An antibody Fv against a clostridial DUF3791 protein

The surface covered by the binder was largely helical. It presented aromatic and aliphatic side chains, several acidic residues and a short loop between helices. The target was a DUF3791 domain-containing protein from Clostridia, possibly a single domain of it. All structures and effects on binding described here came from computation rather than experiment.

Target sequence: MINEKEMDFVVYCVENLANYINEDSVKVFDLLDENELIEGYILKFYDILHTQGKVWIVEDLVEQLEKSGCDEYVSK

Starting Fv: VH: EVQLVQSGAEVKKPGESLKISCKGSGYTFTNHGIGWVRQMPGKGLEWMGVIFPLISTTRYSPSFQGQVTISADKSISTAYLQWSSLKASDTAMYYCARLRYDDDEIGEGILFDVWGKGTTVTVSS VL: QSVLTQPPSASGTPGQRVTISCSGSSSNIGSNYVYWYQQLPGTAPKLFIYRNNKRPSGVPDRFSGSKSGTSASLAISGLRSEDEADYYCAADDDDGPQGVFGTGTKVTVL

Folding the sequences together gives this model.
């Protein structure tokens, strides 16, 4: 049910966040997925989020992870 | 039709507070970001910051971080720009503008497709 | 801190072609789409060019945009008196806050 544009955006979010926190992309995907941020945030709000630039979405995802109690994983 | 209706002109003195508004109509307000742009008399456009009301995310230009507050009230489809203590240098035109919706492209955070008419703020002793 | 640099003015006679340059860096124009806004005197800006070279509905085809490297250009062919306005380029910046505007160019029709 996820189209190509939505999948590209998930990859975009994961790759840019991984670069920001200096972590492996697979581990970043798992971290986001474990906190229900892949389907429950990134995909749920795709129509809105995909218009944001790189700095915006990365800072926003860090904030979402901090709200989930993942502060130690997202410190740069 | 899609419109951003801004509050009226303001004449203030230094030290006073101010909150100006930008009401969206003709579209689903929470589906778009709203940016604020300053234009000082005779000067160019300055990106101040943007709010995304649905997800409650706000970002500021470094020049404006801590100088203004950008907020929104989703229940009345309105974004706000406010100062706790105005300075004479805040005298300017302030525009709100909508980030485009329905675009398939990723990462277009300055594509403003609809603009308000602006709010003139004059701060003088 | 980032800014896109434009000449402060440009001019032409009716019917001429006028071009406006916009100079940036690898983090903005070099990596991102360029947008152009027209601001007629006393009015709000209006989107004239998006994604380097596309025109929204209602913008005449005598307006065209291009991008090369870290620079962009707006061309107005067949210049008309109603084209007298300020023109701003804009782009996202990968290293900074979301967007940056250019310094603006006042186009005068002689």
């Amino acid at each position: 049910m996820i189209n190509e544009k939505e999948m590209d955006f998930v990859v975009y979010c994961v790759e840019n966040l991984a670069n920001y926190i200096n972590e492996d992309s697979v581990k970043v995907f798992d971290l986001l997925d474990e906190n229900e941020l892949i389907e429950g945030y990134i995909l749920k709000f795709y129509d809105i989020l995909h218009t944001q630039g790189k700095v915006w979405i990365v800072e926003d995802l860090v904030e979402q992870l901090e709200k989930s109690g993942c502060d130690e994983y997202v410190s740069k | 039709e899609v419109q951003l209706v801004q509050s009226g002109a303001e004449v203030k003195k230094p030290g006073e507070s101010l909150k100006i508004s930008c009401k969206g109509s003709g579209y689903t307000f929470t589906n778009h970001g709203i940016g604020w742009v300053r234009q000082m008399p005779g000067k160019g456009l300055e990106w101040m910051g943007v709010i995304f009301p649905l997800i409650s995310t706000t970002r500021y230009s470094p020049s404006f971080q801590g100088q203004v507050t950008i907020s929104a009230d989703k229940s009345i489809s309105t974004a706000y720009l406010q100062w706790s203590s105005l300075k004479a240098s805040d005298t300017a035109m302030y525009y709100c503008a909508r980030l485009r919706y329905d675009d398939d492209e990723i990462g277009e955070g300055i594509l403003f497709d609809v603009w308000g008419k602006g709010t003139t703020v004059t701060v003088s002793s | 801190q980032s800014v896109l640099t434009q000449p402060p003015s440009a001019s032409g006679t009716p019917g001429q072609r006028v071009t406006i340059s916009c100079s940036g860096s690898s983090s903005n124009i070099g990596s991102n789409y360029v947008y152009w806004y027209q601001q007629l005197p006393g009015t709000a800006p209006k989107l004239f060019i998006y994604r380097n070279n596309k025109r929204p509905s209602g913008v005449p085809d005598r307006f065209s945009g291009s991008k090369s490297g870290t620079s962009a250009s707006l061309a107005i062919s067949g210049l008309r008196s109603e084209d007298e306005a300020d023109y701003y380029c804009a782009a996202d910046d990968d290293d900074g806050p979301q967007g940056v505007f250019g310094t603006g160019t006042k186009v005068t029709v002689l």

Residues are numbered sequentially along each chain, not by an antibody scheme. Binder residues carry VH or VL, and all others belong to the target. At the start, CDR-H2 covered Y41, F45, I48 and W56, while CDR-H3 reached F9 and Y12 and formed backbone hydrogen bonds with H50 and T51. CDR-L3 met K54 and W56. Each step was compared with the template, the best design up to that point.

The first step, VH F52L in CDR-H2, was expected to enhance affinity. Phenylalanine had rested against I48, whereas leucine kept that contact and also reached Q52 and W56. The smaller, branched side chain probably fitted among these residues better than a flat ring. This variant became the template.

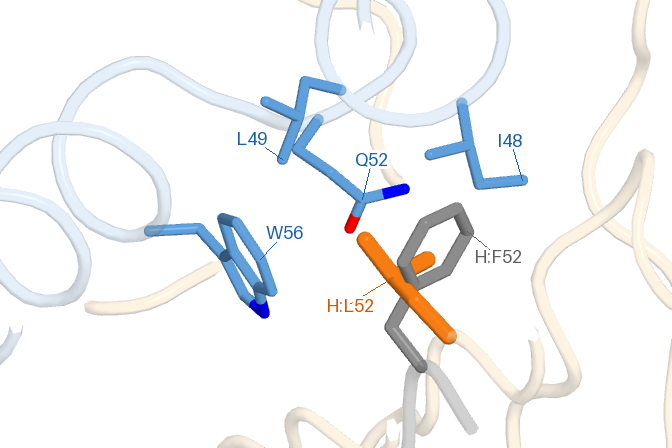
VH F52L near target I48, L49, Q52 and W56, with the old side chain gray, the new one orange and target residues blue. Throughout, dashed lines are the polar contacts of just the one model drawn; the text goes by what most predictions agree on, which may be fewer bonds.

With VH L52W, T57A and I106A and VL D94T, predicted binding was far weaker. In the template, VH L52 and T57 had both leaned on W56, VH I106 in CDR-H3 on F9 and Y12, and VL D94 in CDR-L3 had formed a salt bridge with K54. The variant could not be placed reliably and was dropped. Crowding by tryptophan, smaller contact surfaces and the lost charge were all possible causes.

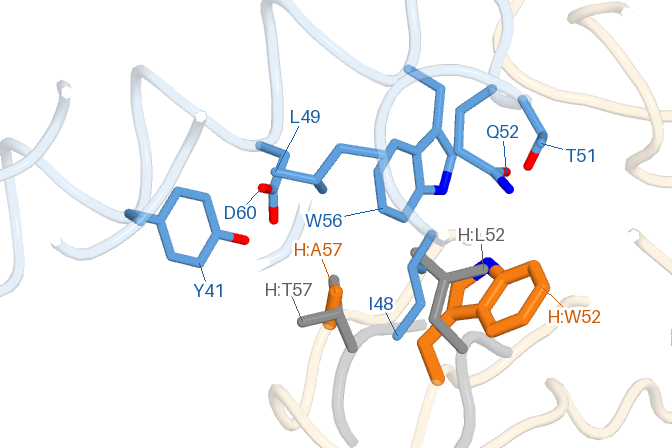
VH L52W and T57A near target I48, Q52, W56 and D60.

The next step combined VH N31K, T57D and I110L with VL G96V and was expected to help. VH 31 in CDR-H1 only grazed I48 before and after, as VL 96 did V55, and VH 110 made no lasting contact. VH D57 stayed against W56 but brought a negative charge close to D60 and E63, and VH R59 lost a hydrogen bond to the backbone of E59. These contacts did not explain the gain. All four changes entered the template.

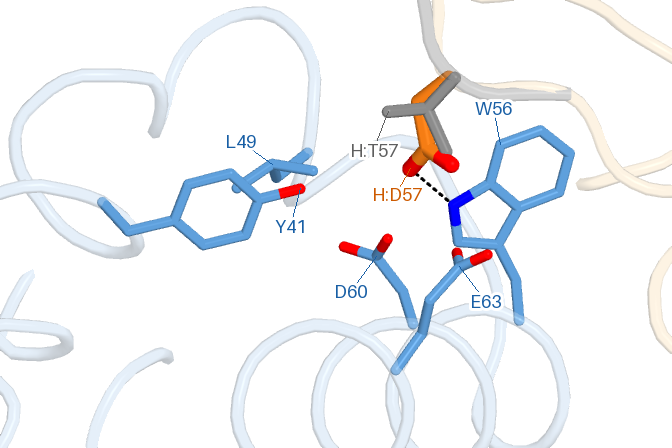
VH T57D near target Y41, W56, D60 and E63.

A variant with VH L99V and Y101K, both in CDR-H3, was predicted to bind more tightly. Tyrosine had lain against D47 and H50 and hydrogen bonded to D47. Lysine kept both neighbors, added T51 and formed a salt bridge with D47. VH 99 remained marginal, brushing T51 as well as Q52. The charge pairing may have contributed, but it was not tested alone. Both changes were kept.

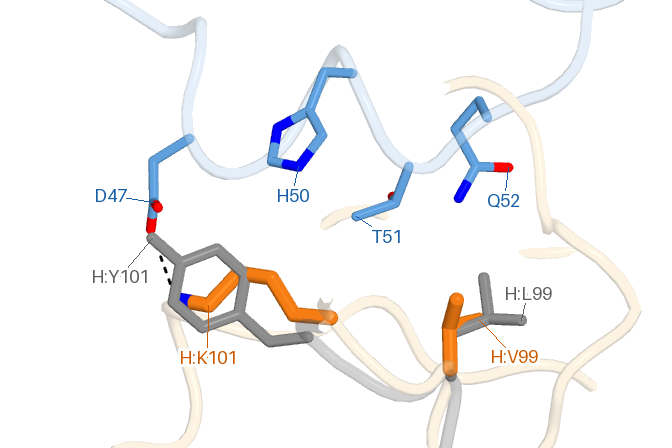
VH Y101K and L99V near target D47, H50, T51 and Q52.

Predicted binding was stronger when VH K101E came together with VL N32Y and Q98S. Glutamate still touched H50 and T51, but replaced the salt bridge to D47 with a like charge, so that bridge was evidently dispensable. In CDR-L1, VL Y32 hydrogen bonded to K54, where asparagine had made no stable contact, although VL D94 lost its packing against K54. VL S98 preserved the hydrogen bond to Q52. The light chain changes may have outweighed an electrostatic cost, and the set became the template.

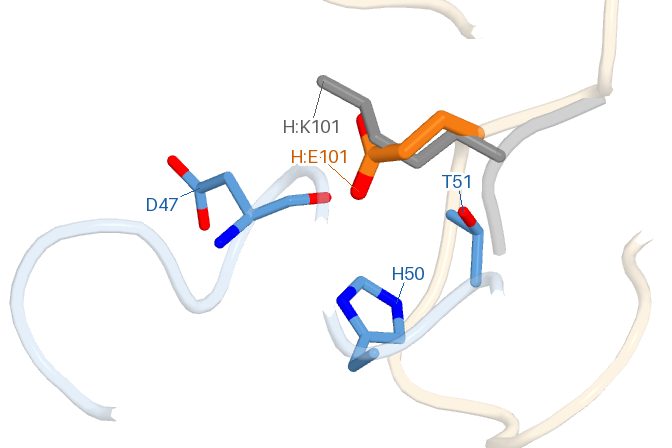
VH K101E near target D47, H50 and T51.

VH G33D in CDR-H1 was expected to hurt. Glycine had been in slight contact with I48. Aspartate made hydrogen bonds to T51 and Q52, but VH L52 lost its contact with Q52. The new bonds perhaps failed to repay the cost of stripping water from a carboxylate and disturbing its neighbor. Glycine was retained.

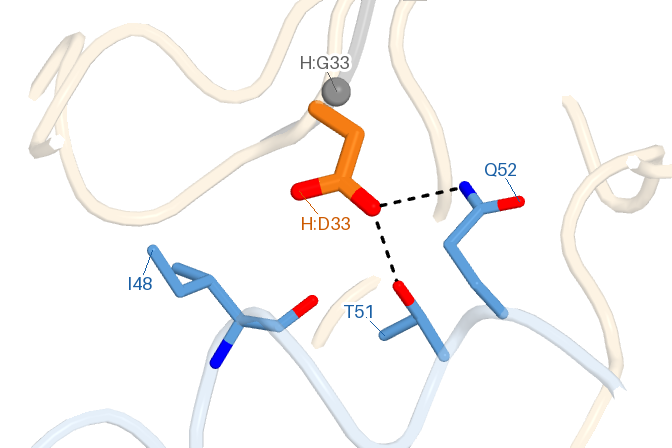
VH G33D near target I48, T51 and Q52.

The conservative change VH I106L was expected to reduce affinity. Like isoleucine, leucine lay against F9 and Y12, and it also touched H50, so the contacts offered no clear reason. Branching next to the backbone may have given isoleucine a better shape for this aromatic patch, and it stayed.

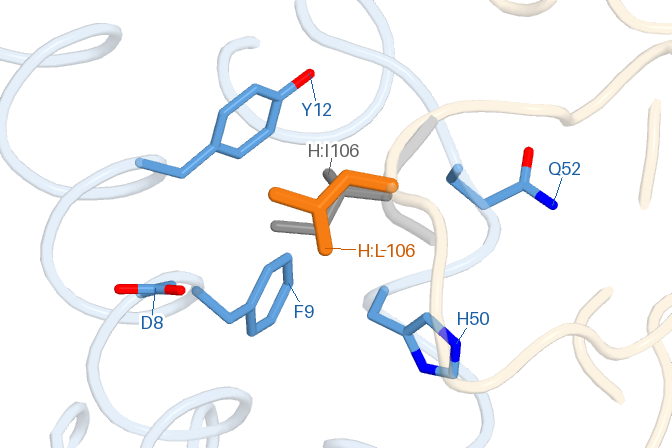
VH I106L near target F9, Y12 and H50.

For VH G107L, at the adjacent position, predicted binding was weaker. Leucine kept the backbone hydrogen bond to H50 and added contact with T51, but the surrounding interactions shifted. VH D103 lost its backbone hydrogen bond to H50 and VH D104 its bond to Y46, while VH E101 traded packing for a hydrogen bond with H50. VH E105 gained a backbone bond to H50, and VH D104 a salt bridge with K5. Glycine, which was kept, probably allowed a more favorable loop conformation.

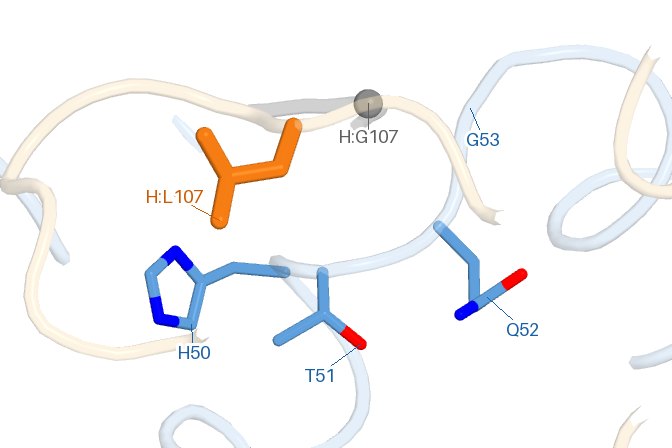
VH G107L near target H50, T51, Q52 and G53.

The combination of VH L52P, D104Y and I106Y with VL S98D was expected to hurt greatly. VH L52 had been nestled among I48, L49, Q52 and W56, and VH D104 had touched K5 and hydrogen bonded to Y46. The other changes altered the contact with F9 and Y12 and the hydrogen bond to Q52. No dependable binding mode emerged, so the cause remained open and the template stood.

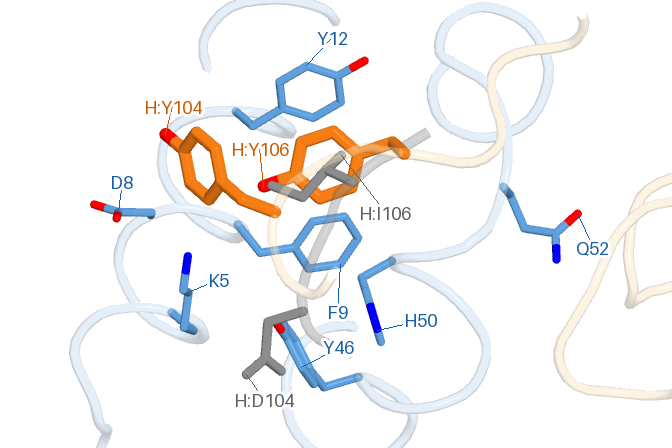
VH I106Y and D104Y near target K5, F9, Y12 and Y46.

A variant carrying VH L52M, D57Q and R59Q and VL V96T was predicted to bind more weakly. VH Q57 removed the like charge near D60 and E63 and hydrogen bonded to both, giving up the bond that aspartate made to Y41 in this template. VH Q59 held on to W56 but lost arginine's salt bridges with D60 and E63. Methionine no longer reached L49, VH V99 moved against T51, and VL 96 remained peripheral. Losing the positive charge beside an acidic patch was a plausible cause, though not an isolated one. The changes were discarded.

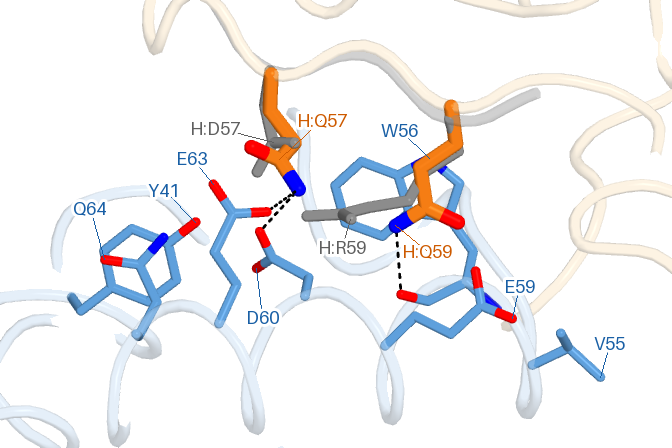
VH D57Q and R59Q near target W56, E59, D60 and E63.

VH T30F and L52E, together with VL D92N and S98L, were expected to reduce affinity sharply. VH T30 and VL D92 had only skimmed I48 and G53, respectively. Glutamate put a charge at a position surrounded by mostly nonpolar residues, and leucine could not replace serine's side-chain hydrogen bonding near Q52. Either might have mattered, but the modelled complex was too uncertain to tell, and nothing was kept.

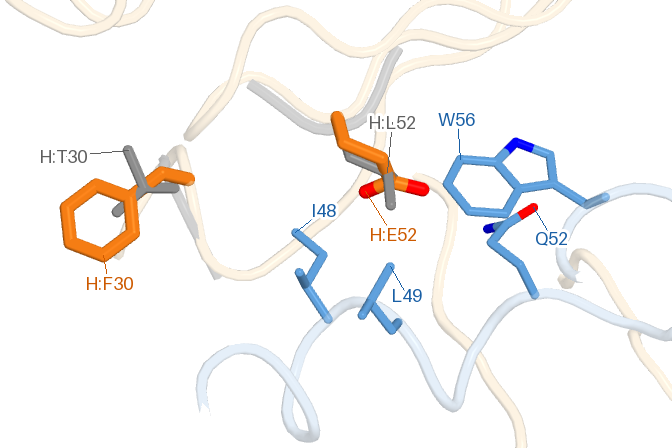
VH L52E and T30F, overlaid on the template's pose, near target I48, L49, Q52 and W56.

When VH L52P and D104Y were joined by VL D95P, predicted binding was much weaker. VL D95 had lain at the edge of V55. The variant had no reliable placement and was set aside. Its VH changes were shared with an earlier variant that behaved similarly, which cast suspicion on that pair without separating them.

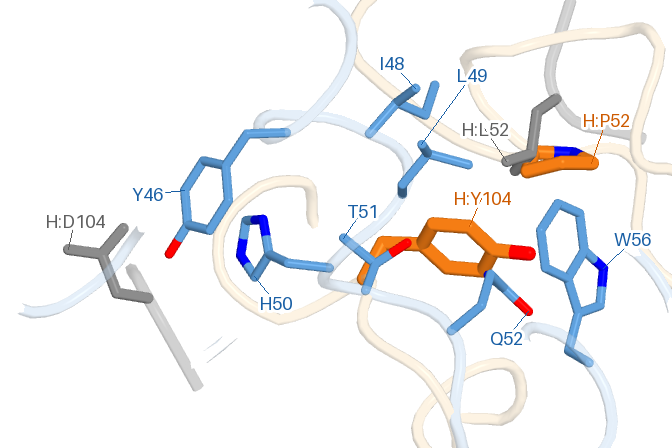
VH L52P and D104Y, overlaid on the template's pose, near target Y46, I48, L49 and W56.

Changing CDR-H2 through VH L52Y, L54T and D57I was expected to hurt severely. Besides putting a ring back at VH 52, this shortened the side chain that had covered F45 and removed the hydrogen bond to Y41. The new contacts could not be established with confidence, and the template was unchanged.

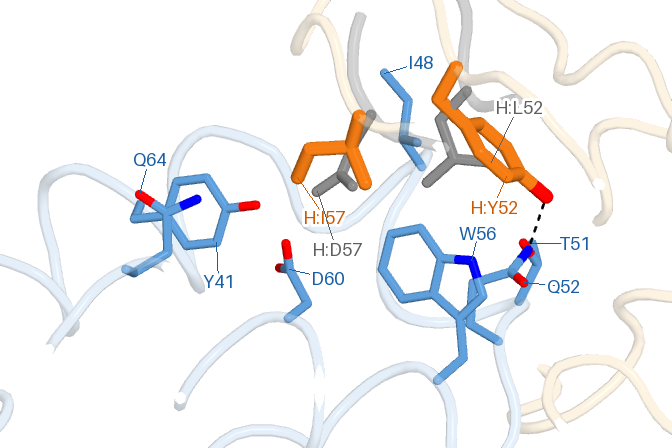
VH L52Y and D57I near target Y41, I48, Q52 and W56.

The variant with VH G33L, D104H and I106V was predicted to bind far more weakly. It added bulk near I48, replaced the aspartate that met K5 and Y46, and trimmed the side chain facing F9 and Y12. Its position on the target was uncertain, so no single change could be blamed, and none was adopted.

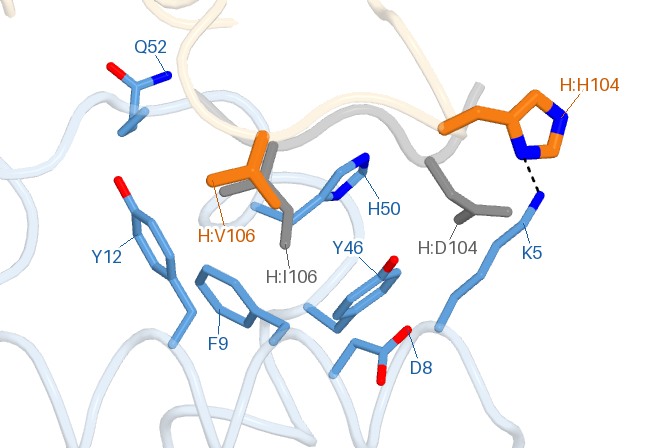
VH I106V and D104H near target K5, F9, Y12 and Y46.

On its own, VH D57F was expected to reduce affinity greatly. Phenylalanine lay against W56 and D60 and removed the like charge, but lost the hydrogen bond to Y41. In CDR-H3, VH E101 lost contact with T51 and VH D104 with Y46. The bulky ring may have shifted the whole Fv, and it was not kept.

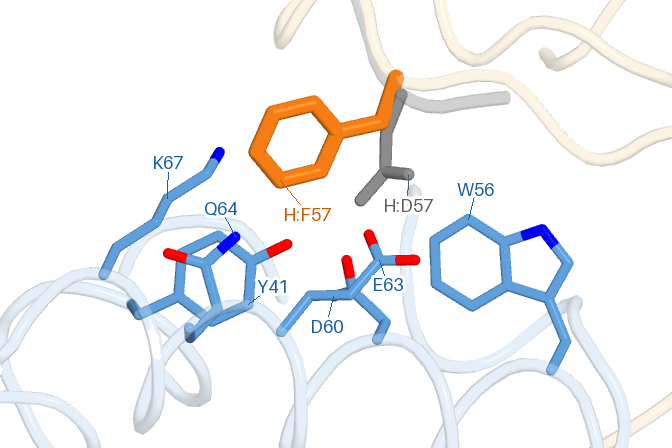
VH D57F near target Y41, W56, D60 and E63.

The best design was therefore the template from the fifth step. It carried VH N31K, F52L, T57D, L99V, Y101E and I110L and VL N32Y, G96V and Q98S. It had a confidently modelled interface and was predicted to bind far more tightly than the starting Fv.

Final Fv: VH: EVQLVQSGAEVKKPGESLKISCKGSGYTFTKHGIGWVRQMPGKGLEWMGVILPLISDTRYSPSFQGQVTISADKSISTAYLQWSSLKASDTAMYYCARVREDDDEIGEGLLFDVWGKGTTVTVSS VL: QSVLTQPPSASGTPGQRVTISCSGSSSNIGSYYVYWYQQLPGTAPKLFIYRNNKRPSGVPDRFSGSKSGTSASLAISGLRSEDEADYYCAADDDDVPSGVFGTGTKVTVL

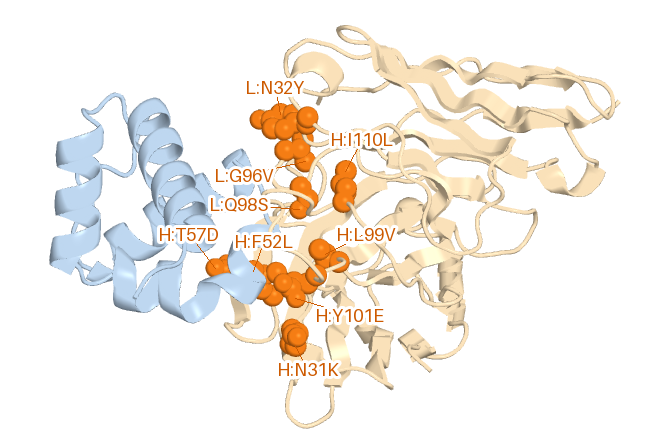
The final complex, with the target pale blue, the binder pale orange and side chains that differ from the start as orange spheres.

Against this target, the predictions favored medium-sized aliphatic side chains on the nonpolar patches: leucine at VH 52 among I48, L49, Q52 and W56, and isoleucine at VH 106 against F9 and Y12. VH L54 and I55 covered F45, while VH V50 and VL P97 flanked W56. They also favored glycine at VH 33 and VH 107, the latter within the CDR-H3 stretch whose backbone bonded to H50 and T51.

The preferred polar contacts, whose support came from combined changes, were VH R59 with D60 and E63, VH D104 with Y46, VL Y32 and D94 with K54, and VL S98 with Q52. Nearby like charges were tolerated at VH 57 and VH 101. The predictions argued against a bulky ring at VH 57, and against adding contacts at the expense of neighboring ones.